Mutating a minibinder against an extensin-like C-terminal domain

The site on this target, an extensin-like C-terminal domain-containing protein from Sphingomonadales, poses a mixed chemical problem. Its helices present several arginines alongside aromatic, small nonpolar and neutral polar side chains. A binder has to cover this surface without burying charges or hydrogen-bonding groups that have no partner. All structures and binding effects described here are computed, and none is measured.

Target sequence: MPDKQFAPGCGLVGTVKLLDIGVPTTNLGAVRCGEARAYAFWARNAVAPAAYQILGSELAKIESMGSYSCRNTVGTSGPVRLSGHATANAIDIGGFVLKDGRRITVLNDWASADPALRQFWDVIRRSACRRFGTVLTPDYNAAHRNHLHLEDDKAGFCR

Starting binder, 81 residues: MSEIIKKGGVIYLKSDEGRVGFTDEEISSKISIDDLIKLLEKLLNGEISYDELKRILKEKVPEYADEIDSSVEDLRDILKN

Co-folded model of the target and the binder:
Amino acid sequence: MPDKQFAPGCGLVGTVKLLDIGVPTTNLGAVRCGEARAYAFWARNAVAPAAYQILGSELAKIESMGSYSCRNTVGTSGPVRLSGHATANAIDIGGFVLKDGRRITVLNDWASADPALRQFWDVIRRSACRRFGTVLTPDYNAAHRNHLHLEDDKAGFCR
Amino acid sequence: MSEIIKKGGVIYLKSDEGRVGFTDEEISSKISIDDLIKLLEKLLNGEISYDELKRILKEKVPEYADEIDSSVEDLRDILKN
Repeated sequence: MPDKQFAPGCGLVGTVKLLDIGVPTTNLGAVRCGEARAYAFWARNAVAPAAYQILGSELAKIESMGSYSCRNTVGTSGPVRLSGHATANAIDIGGFVLKDGRRITVLNDWASADPALRQFWDVIRRSACRRFGTVLTPDYNAAHRNHLHLEDDKAGFCR
Repeated sequence: MSEIIKKGGVIYLKSDEGRVGFTDEEISSKISIDDLIKLLEKLLNGEISYDELKRILKEKVPEYADEIDSSVEDLRDILKN
């Protein structure tokens, strides 16, 4: 059941749907309350303002690669454990679309030497690490070369 | 002069100094949008510090203290260049 009731406090145990967070996000289904809250603040108070100030264009939308998946944590060789995606507690972000038509993606642009893009990535990564317990980027491993993994846990792991 | 745009639950101040965003949900119960805009203008003009902004907002909306800290640090990072 999609439910935006009590979005700041989340009215349902488990998950909510992110329909009205102020910044459109594509391909994003149900997300647990804490994850949804952290993501909404990150998108509104970091990503959108950073795009405008640093990249010079309003953010049109964020491109997600999804929140729910019944799969193992990628890139590990230890005992099998479910990723935060298996409980809708993680979101993978592939890129951003600006109103001027630019599309900024993790795959193509994470390693850009352009000073504005470097500043943009640094700002949103630092903000994500303040809000999410686990943040994984292309700097972590090859499995994350095309997305940012944002997971609401208590790990304190920002790579 | 600052230009104010309210869109999607975010208040944008457009000026030569850049854009500042802050969600309506963090402020809707305890501080008027006009008062928040004045605080942000004072920050941009150097009249208050980021630490003073955190303190003032936490006095008015103490239930969002951790988010206020995070959002003011986002603002600092965005505006530092």

In the starting model, the binder's third helix runs past target Asn45, Arg126, Arg130 and Arg131, while its strands and loops lie near target Phe41, Arg44, Tyr52 and Gln53. Each round mutates the parent sequence, meaning the best binder so far, and is compared with it.

Round 1. E67Q/S70Q/I78F likely makes the binder much looser than the parent sequence. In the parent, binder Glu67 forms a salt bridge with target Arg131, Ser70 only grazes the site, and Ile78 sits among target Pro49, Ala50, Gln53 and Val123. The variant has no reliable pose, so its contacts cannot be read. Lost charge at 67 and extra bulk at 78 are both plausible causes. The parent is kept.

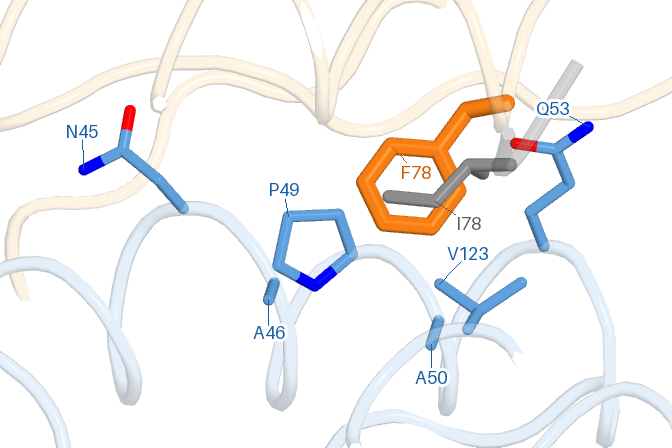
I78F among target Pro49, Ala50, Gln53 and Val123, with the old side chain gray, the new one orange and target residues blue. The close-ups each come from a single predicted structure, whose polar contacts are dashed; the discussion ignores those that don't recur across predictions.

Round 2. For G18F/R19Q/E25A, the computed outcome is about level with the parent sequence, which stays. Binder Gln19 preserves the arginine's packing on target Tyr52 and backbone hydrogen bond to target Gln53, and adds a hydrogen bond to that tyrosine. Binder positions 18 and 25 are marginal to the interface before and after, which may explain the tolerance.

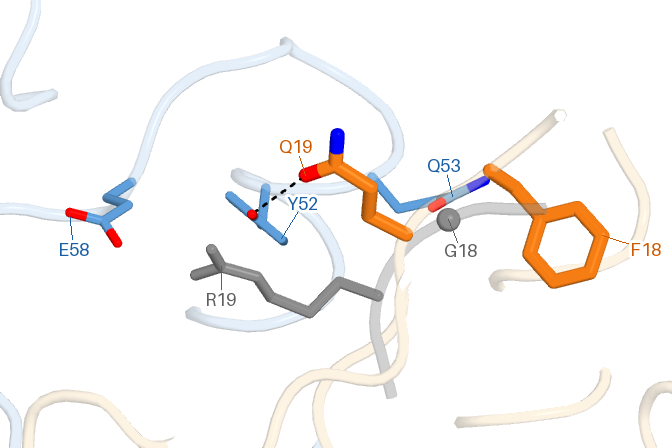
R19Q and G18F near target Tyr52, Gln53 and Glu58.

Round 3. The predicted affinity of G8D/E26H/Y64E shows little departure from the parent sequence. Binder His26 rests on target Phe41 as the glutamate did, and Asp8 remains peripheral. Binder position 64 trades packing on that phenylalanine for a salt bridge with target Arg37, possibly an even exchange. The mutations are not carried forward.

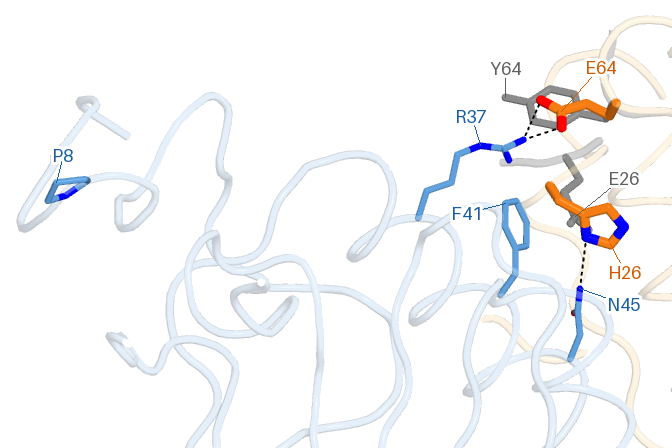
E26H and Y64E beside target Arg37, Phe41 and Asn45.

Round 4. When K14M/E26Q/D74P is applied, binding is expected to weaken sharply, and the variant is discarded. No dependable pose emerges. In the parent, binder Lys14 skims target Tyr52 and Glu26 lies on target Phe41, whereas Asp74 hydrogen-bonds to target Ser127 and pairs with target Arg130 and Arg131. Proline removes that carboxylate and tends to disrupt a helix, making D74P the leading suspect.

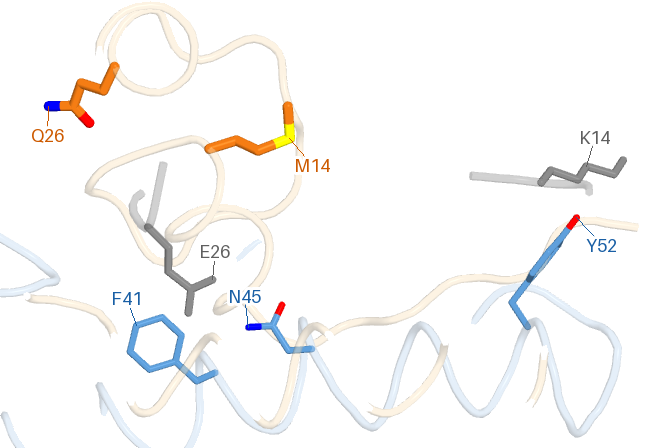
E26Q and K14M near target Phe41, Asn45 and Tyr52, with the variant laid onto the parent's pose.

Round 5. Introduced into this binder, F22D/E25Y/D77S is a predicted setback. Binder Ser77 cannot reproduce the aspartate's salt bridges with target Arg126 and Arg130, and neither Asp22 nor Tyr25 finds a steady partner. The binder shifts, and its Arg19 leaves target Tyr52 and Gln53. Lost charge pairing may contribute, as may replacing a hydrophobic strand residue with an acid. The parent stands.

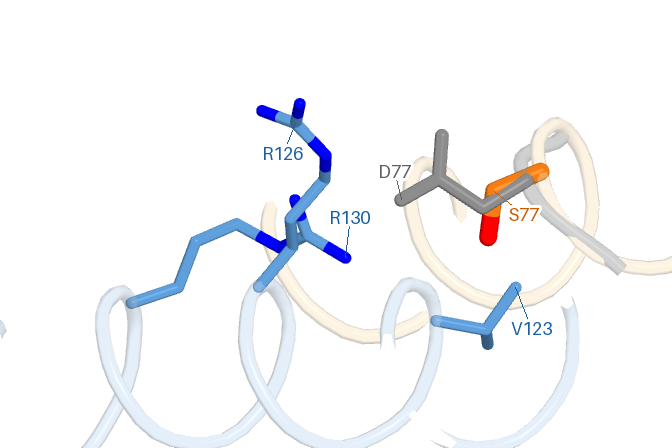
D77S facing target Val123, Arg126 and Arg130.

Round 6. G8V/D74E/I78F likely gives a far looser binder than the parent sequence and is dropped. Binder Glu74 still reaches target Ser127, Arg130 and Arg131 but no longer packs on target Ala46. Binder Phe78 keeps target Ala50 and Val123 while losing Pro49 and Gln53, and binder Val8 makes no lasting contact. The pose moves, and binder Glu67 switches from target Arg131 to Arg37. The larger side chains may displace the helix even though charge is conserved.

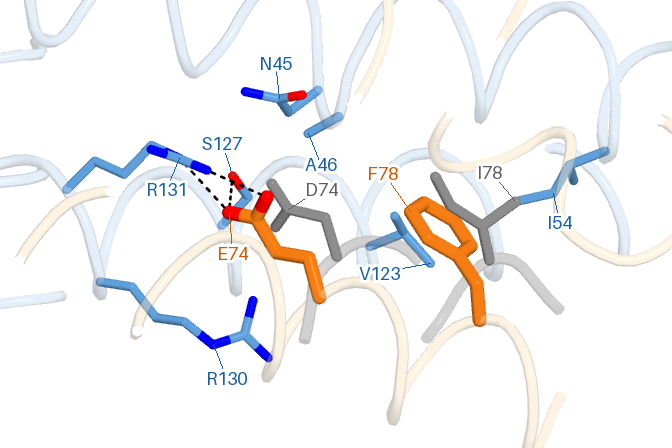
I78F and D74E near target Ala46, Val123, Ser127, Arg130 and Arg131.

Round 7. For K14R/G21A/D74S, the computed outcome is strongly negative for binding, so the parent sequence remains. The variant cannot be placed with confidence. Serine at binder position 74 offers no charge to target Arg130 and Arg131. K14R is conservative, but G21A adds a methyl group close to target Asn45 and Pro49, so crowding is another possible cause.

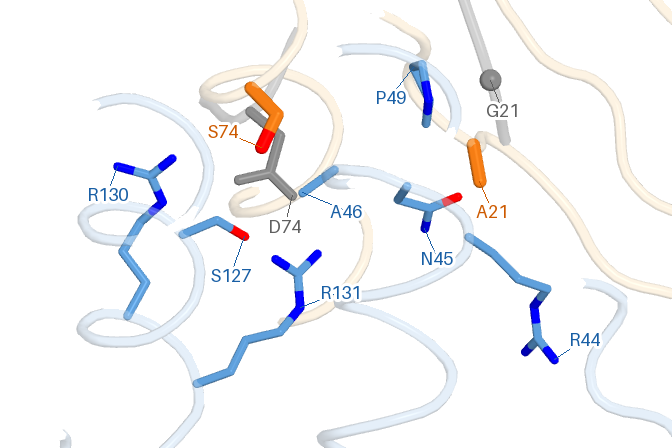
D74S and G21A near target Asn45, Pro49, Ser127, Arg130 and Arg131, with the variant laid onto the parent's pose.

Round 8. The predicted affinity of T23I/E26L/S71A is a large improvement over the parent sequence. Binder Leu26 replaces an acid against target Phe41, a better match for an aromatic face. Binder Ala71 keeps its packing on target Asn45 but gives up the serine's hydrogen bonds, and Ile23 loses the threonine's contacts altogether. Elsewhere, binder Tyr12 and Phe22 settle on target Pro49 and binder Asp24 hydrogen-bonds to target Asn45, while binder Arg19 disengages. The gain may come from this reseating of the strands, although no single mutation can be credited. This variant becomes the parent.

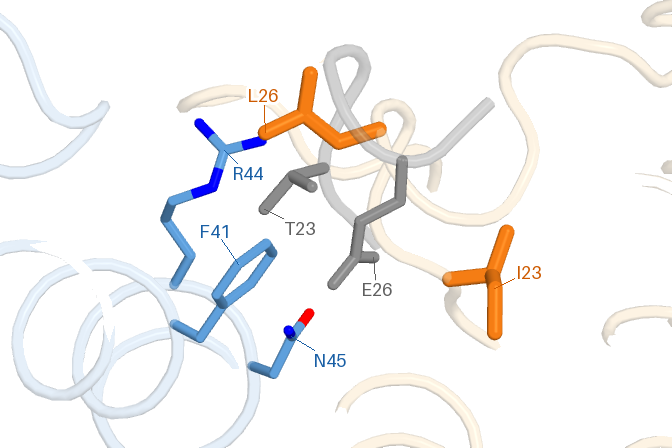
E26L and T23I near target Phe41, Arg44 and Asn45.

Round 9. With G8N/I23S/S70P, binding should weaken relative to the new parent sequence, according to the prediction. Binder Asn8 packs on target Gly22 and Val23, and Pro70 lies on target Arg131 as the serine did. Binder Ser23 engages target Arg44 and Asn45, much like the original threonine. However, binder Tyr12 and Phe22 leave target Pro49, and binder Asp24 loses its hydrogen bond, suggesting a return toward the earlier strand arrangement. The parent is kept.

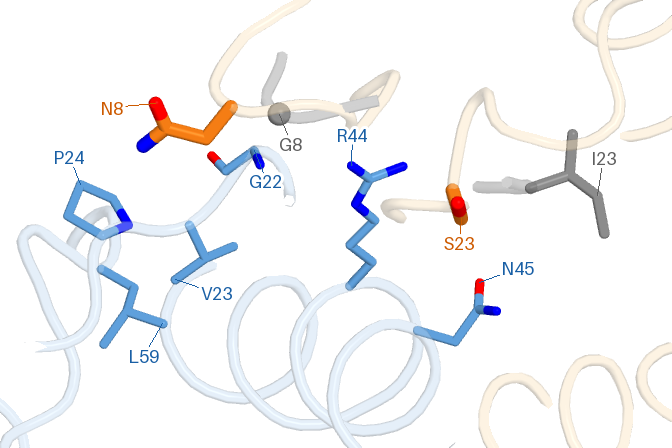
G8N and I23S near target Gly22, Val23, Arg44, Asn45 and Leu59.

Round 10. In this binder, G8N/N45S/S70P is a predicted setback for binding and is not adopted. Binder Asn8 only brushes the target loop around Gly22, while binder Pro70 stays on target Arg131. Binder Gly9 loses its backbone hydrogen bond to target Arg44, and the aromatic packing on target Pro49 disappears. The binder's own position 45, in its first helix, has no steady target contact in either form, so any effect of N45S is presumably indirect.

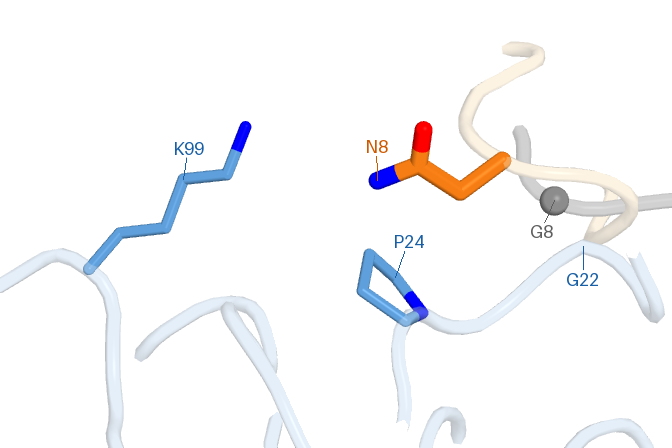
G8N near target Gly22, Pro24 and Lys99.

Round 11. G8Y/L26F/D74N likely leaves the binder much looser than the parent sequence, and it is set aside. No trustworthy pose is found. Asparagine at binder position 74 has nearly the shape of aspartate but cannot form salt bridges with target Arg130 and Arg131. That suggests charge matters here, though the new rings at binder positions 8 and 26 could also interfere.

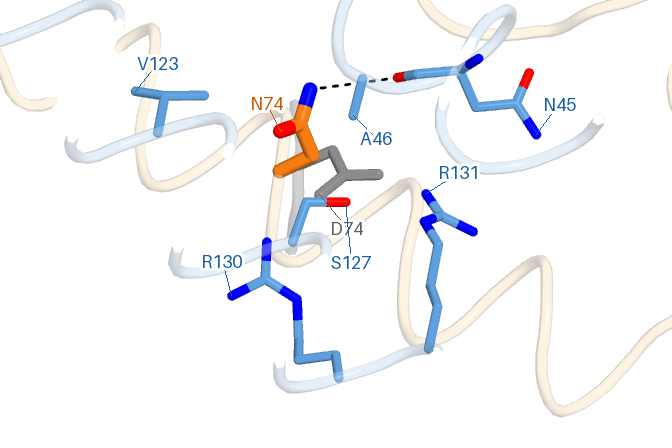
D74N among target Asn45, Ala46, Ser127, Arg130 and Arg131, with the variant laid onto the parent's pose.

Round 12. For G8S/D24M/E73N, the computed outcome is a steep loss against the parent sequence, which is retained. Binder Asp24 pairs with target Arg44 and hydrogen-bonds to target Asn45, whereas Met24 makes no stable contact. Binder Ser8 is also unengaged, and Asn73 preserves the packing on target Arg130. The pose shifts and binder Tyr12 leaves target Pro49, consistent with the aspartate helping to position the strands.

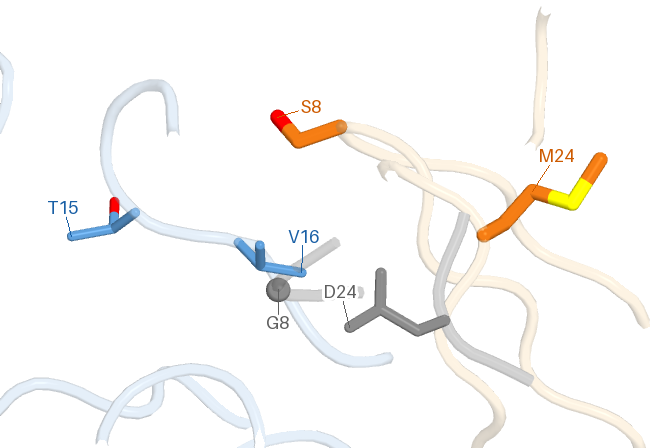
D24M and G8S with target Thr15 and Val16, the parent binder laid onto the new pose.

Round 13. The predicted affinity of E73I/D74W/I78M falls far below that of the parent sequence, and the variant is dropped. Its placement is too uncertain to assign contacts. The mutations strip acids from the helix facing target Arg130 and put a bulky indole where binder Asp74 fits against target Asn45 and Ala46. Methionine also replaces the branched binder Ile78. Poor charge matching and poor fit may both contribute.

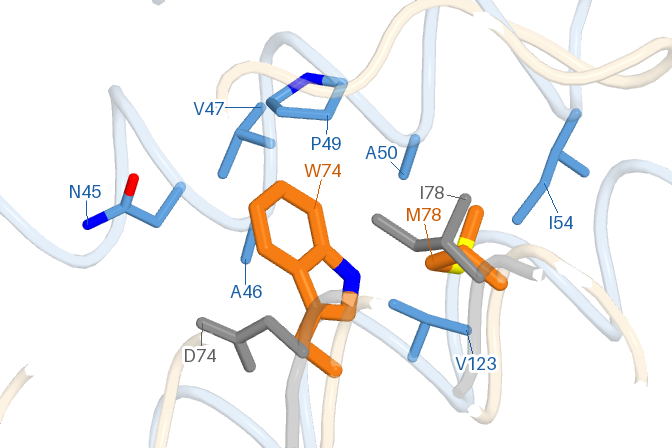
D74W and I78M near target Asn45, Ala46, Pro49, Ala50 and Val123, with the variant laid onto the parent's pose.

Round 14. When G9Y/D24N/E73D is applied, binding is expected to weaken greatly, so the parent sequence stays. Binder Tyr9 packs on target Arg44 in place of the glycine's backbone hydrogen bond, and binder Asp73 remains on target Arg130. Binder Asn24, despite its similar shape, keeps none of the aspartate's contacts. The binder moves and its aromatic residues leave target Pro49, plausibly because the polar links to target Arg44 are gone.

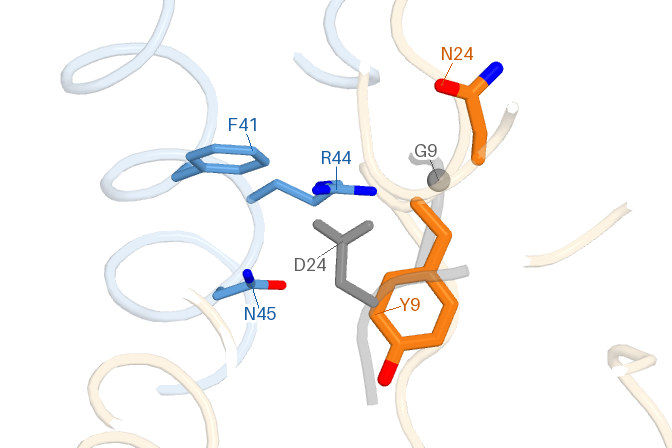
G9Y and D24N near target Phe41, Arg44 and Asn45.

Round 15. Introduced into the parent sequence, G9S/E25D/N81S is a predicted setback and is not kept. Binder Ser9 loses the backbone bond to target Arg44, which binder Asp25 only grazes, and binder Ser81 lets go of target Gln119. The pose shifts, again removing the packing on target Pro49. With both serine and tyrosine at binder position 9 accompanying a shift, this loop may need glycine's flexibility.

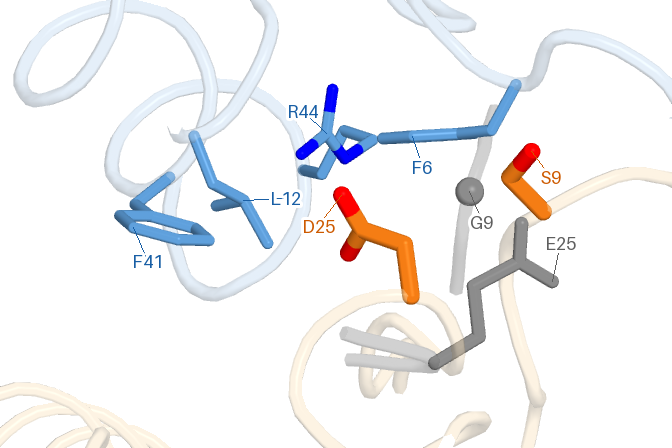
G9S and E25D with target Phe6, Leu12, Phe41 and Arg44, the parent binder laid onto the new pose.

Round 16. G8N/S70P/L75V likely makes the binder tighter than the parent sequence, and the variant takes its place. Where glycine hardly reached the target, binder Asn8 hydrogen-bonds to the backbone of target Gly22 and Leu59 and packs on target Val23 and Ala48. Binder Pro70 stays on target Arg131, and binder Asn81 leaves target Gln119. G8N/S70P also appears in the weaker predictions of rounds 9 and 10, so its value seems to depend on the accompanying mutation. Binder Val75, like the leucine before it, has no steady target contact, leaving its role unexplained.

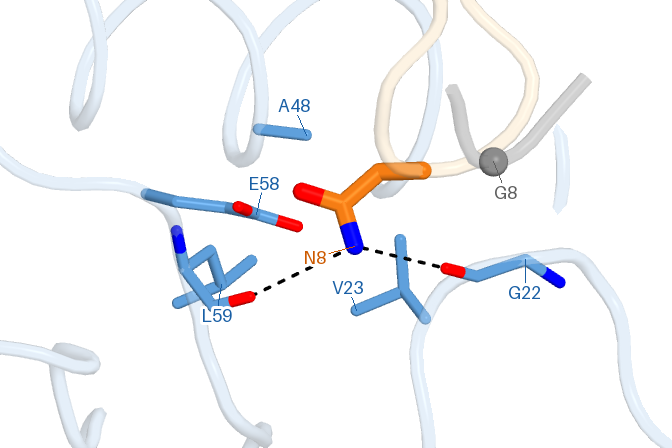
G8N among target Gly22, Val23, Ala48, Glu58 and Leu59.

Round 17. For F22M/D24E/P70I, the computed outcome is strongly negative against the new parent sequence, which is kept. Binder Met22 gives up the ring's packing on target Pro49, and binder Glu24 loses target Arg44 and Asn45 despite retaining the charge. Binder Asn8 also loses its packing. Binder Ile70 touches target Arg130 as well as Arg131, evidently without compensating. Side-chain length may matter at position 24 along with charge.

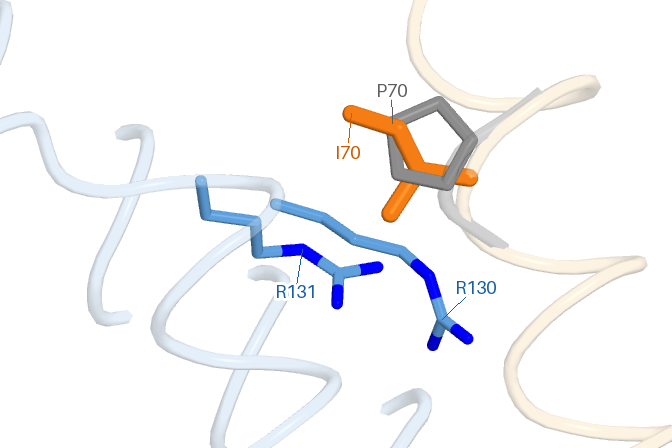
P70I beside target Arg130 and Arg131.

Round 18. The predicted affinity of F22L/Y64K/E67K shows a large decline from the parent sequence, and the variant is discarded. Binder Leu22 leaves target Pro49, and binder Lys64 leaves target Phe41. Binder Lys67 still packs on that phenylalanine but loses the glutamate's hydrogen bond to target Asn45 and salt bridge with target Arg131. Added positive charge near target Arg37 and Arg131 is probably repulsive.

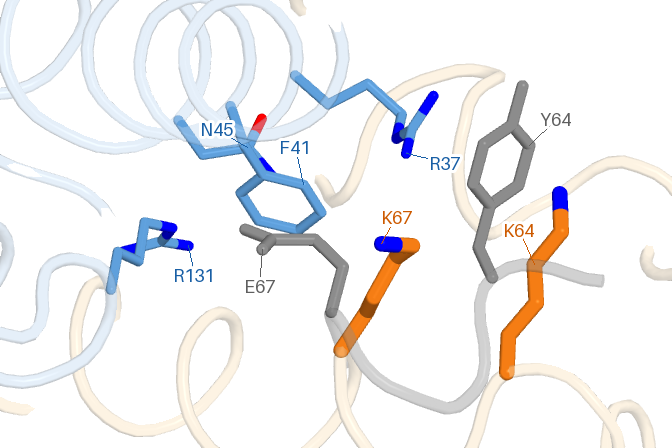
E67K and Y64K near target Arg37, Phe41, Asn45 and Arg131.

Round 19. When Y12F/D24Y/D66E is applied, binding is expected to weaken substantially. Binder Phe12 keeps the tyrosine's packing on target Pro49 and Tyr52 and adds target Ala48. Binder Tyr24, however, loses target Arg44 and Asn45, and binder Glu66 no longer forms a salt bridge with target Arg37. These lost polar contacts are a likelier cause than the missing hydroxyl at position 12. The parent sequence is retained.

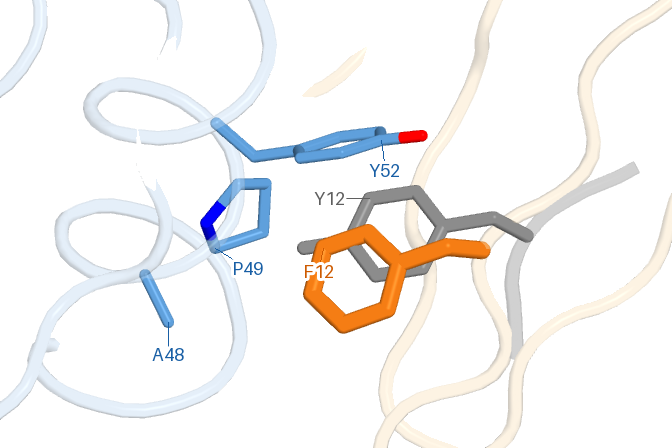
Y12F against target Ala48, Pro49 and Tyr52.

The best design is the round 16 variant, which carries G8N/T23I/E26L/S70P/S71A/L75V. It is predicted to bind far better than the starting binder, with a confidently modelled interface.

Final binder: MSEIIKKNGVIYLKSDEGRVGFIDELISSKISIDDLIKLLEKLLNGEISYDELKRILKEKVPEYADEIDPAVEDVRDILKN

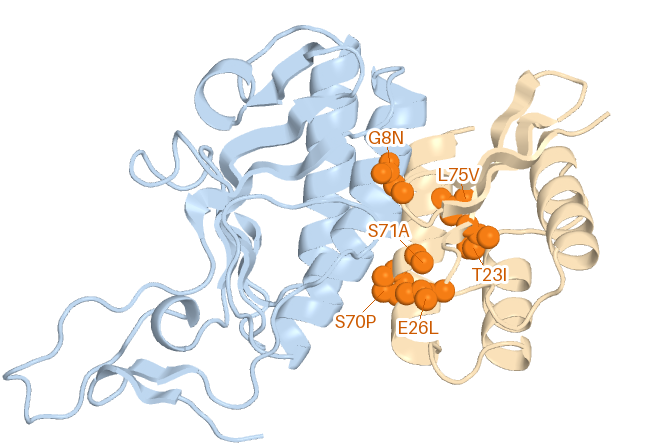
The final complex, with the target pale blue, the binder pale orange and side chains that differ from the start as orange spheres.

The predictions favor short acids placed against the target's arginines, although every round combines mutations and individual roles are inferred. Binder Asp74 pairs with target Arg130 and Arg131, and binder Asp24 with target Arg44. Every variant replacing either one, even with glutamate or asparagine, is predicted to bind far worse. Binder Asp66, Glu67 and Asp77 extend the pairing along target Arg37, Arg131, Arg126 and Arg130.

The nonpolar surface appears to want aromatic rings at binder positions 12 and 22 over target Pro49, and isoleucine at 78 between that proline and target Val123. The favored strand arrangement comes with binder Ile23, Leu26 and Ala71 together. In the nearby binder loop, Gly9 bonds to target Arg44, and Asn8 can reach the target backbone in a suitable sequence context. The predictions argue against lysines near the arginines, extra bulk at binder positions 74 and 78, a side chain at position 9, and mutations that draw the strands away from target Pro49.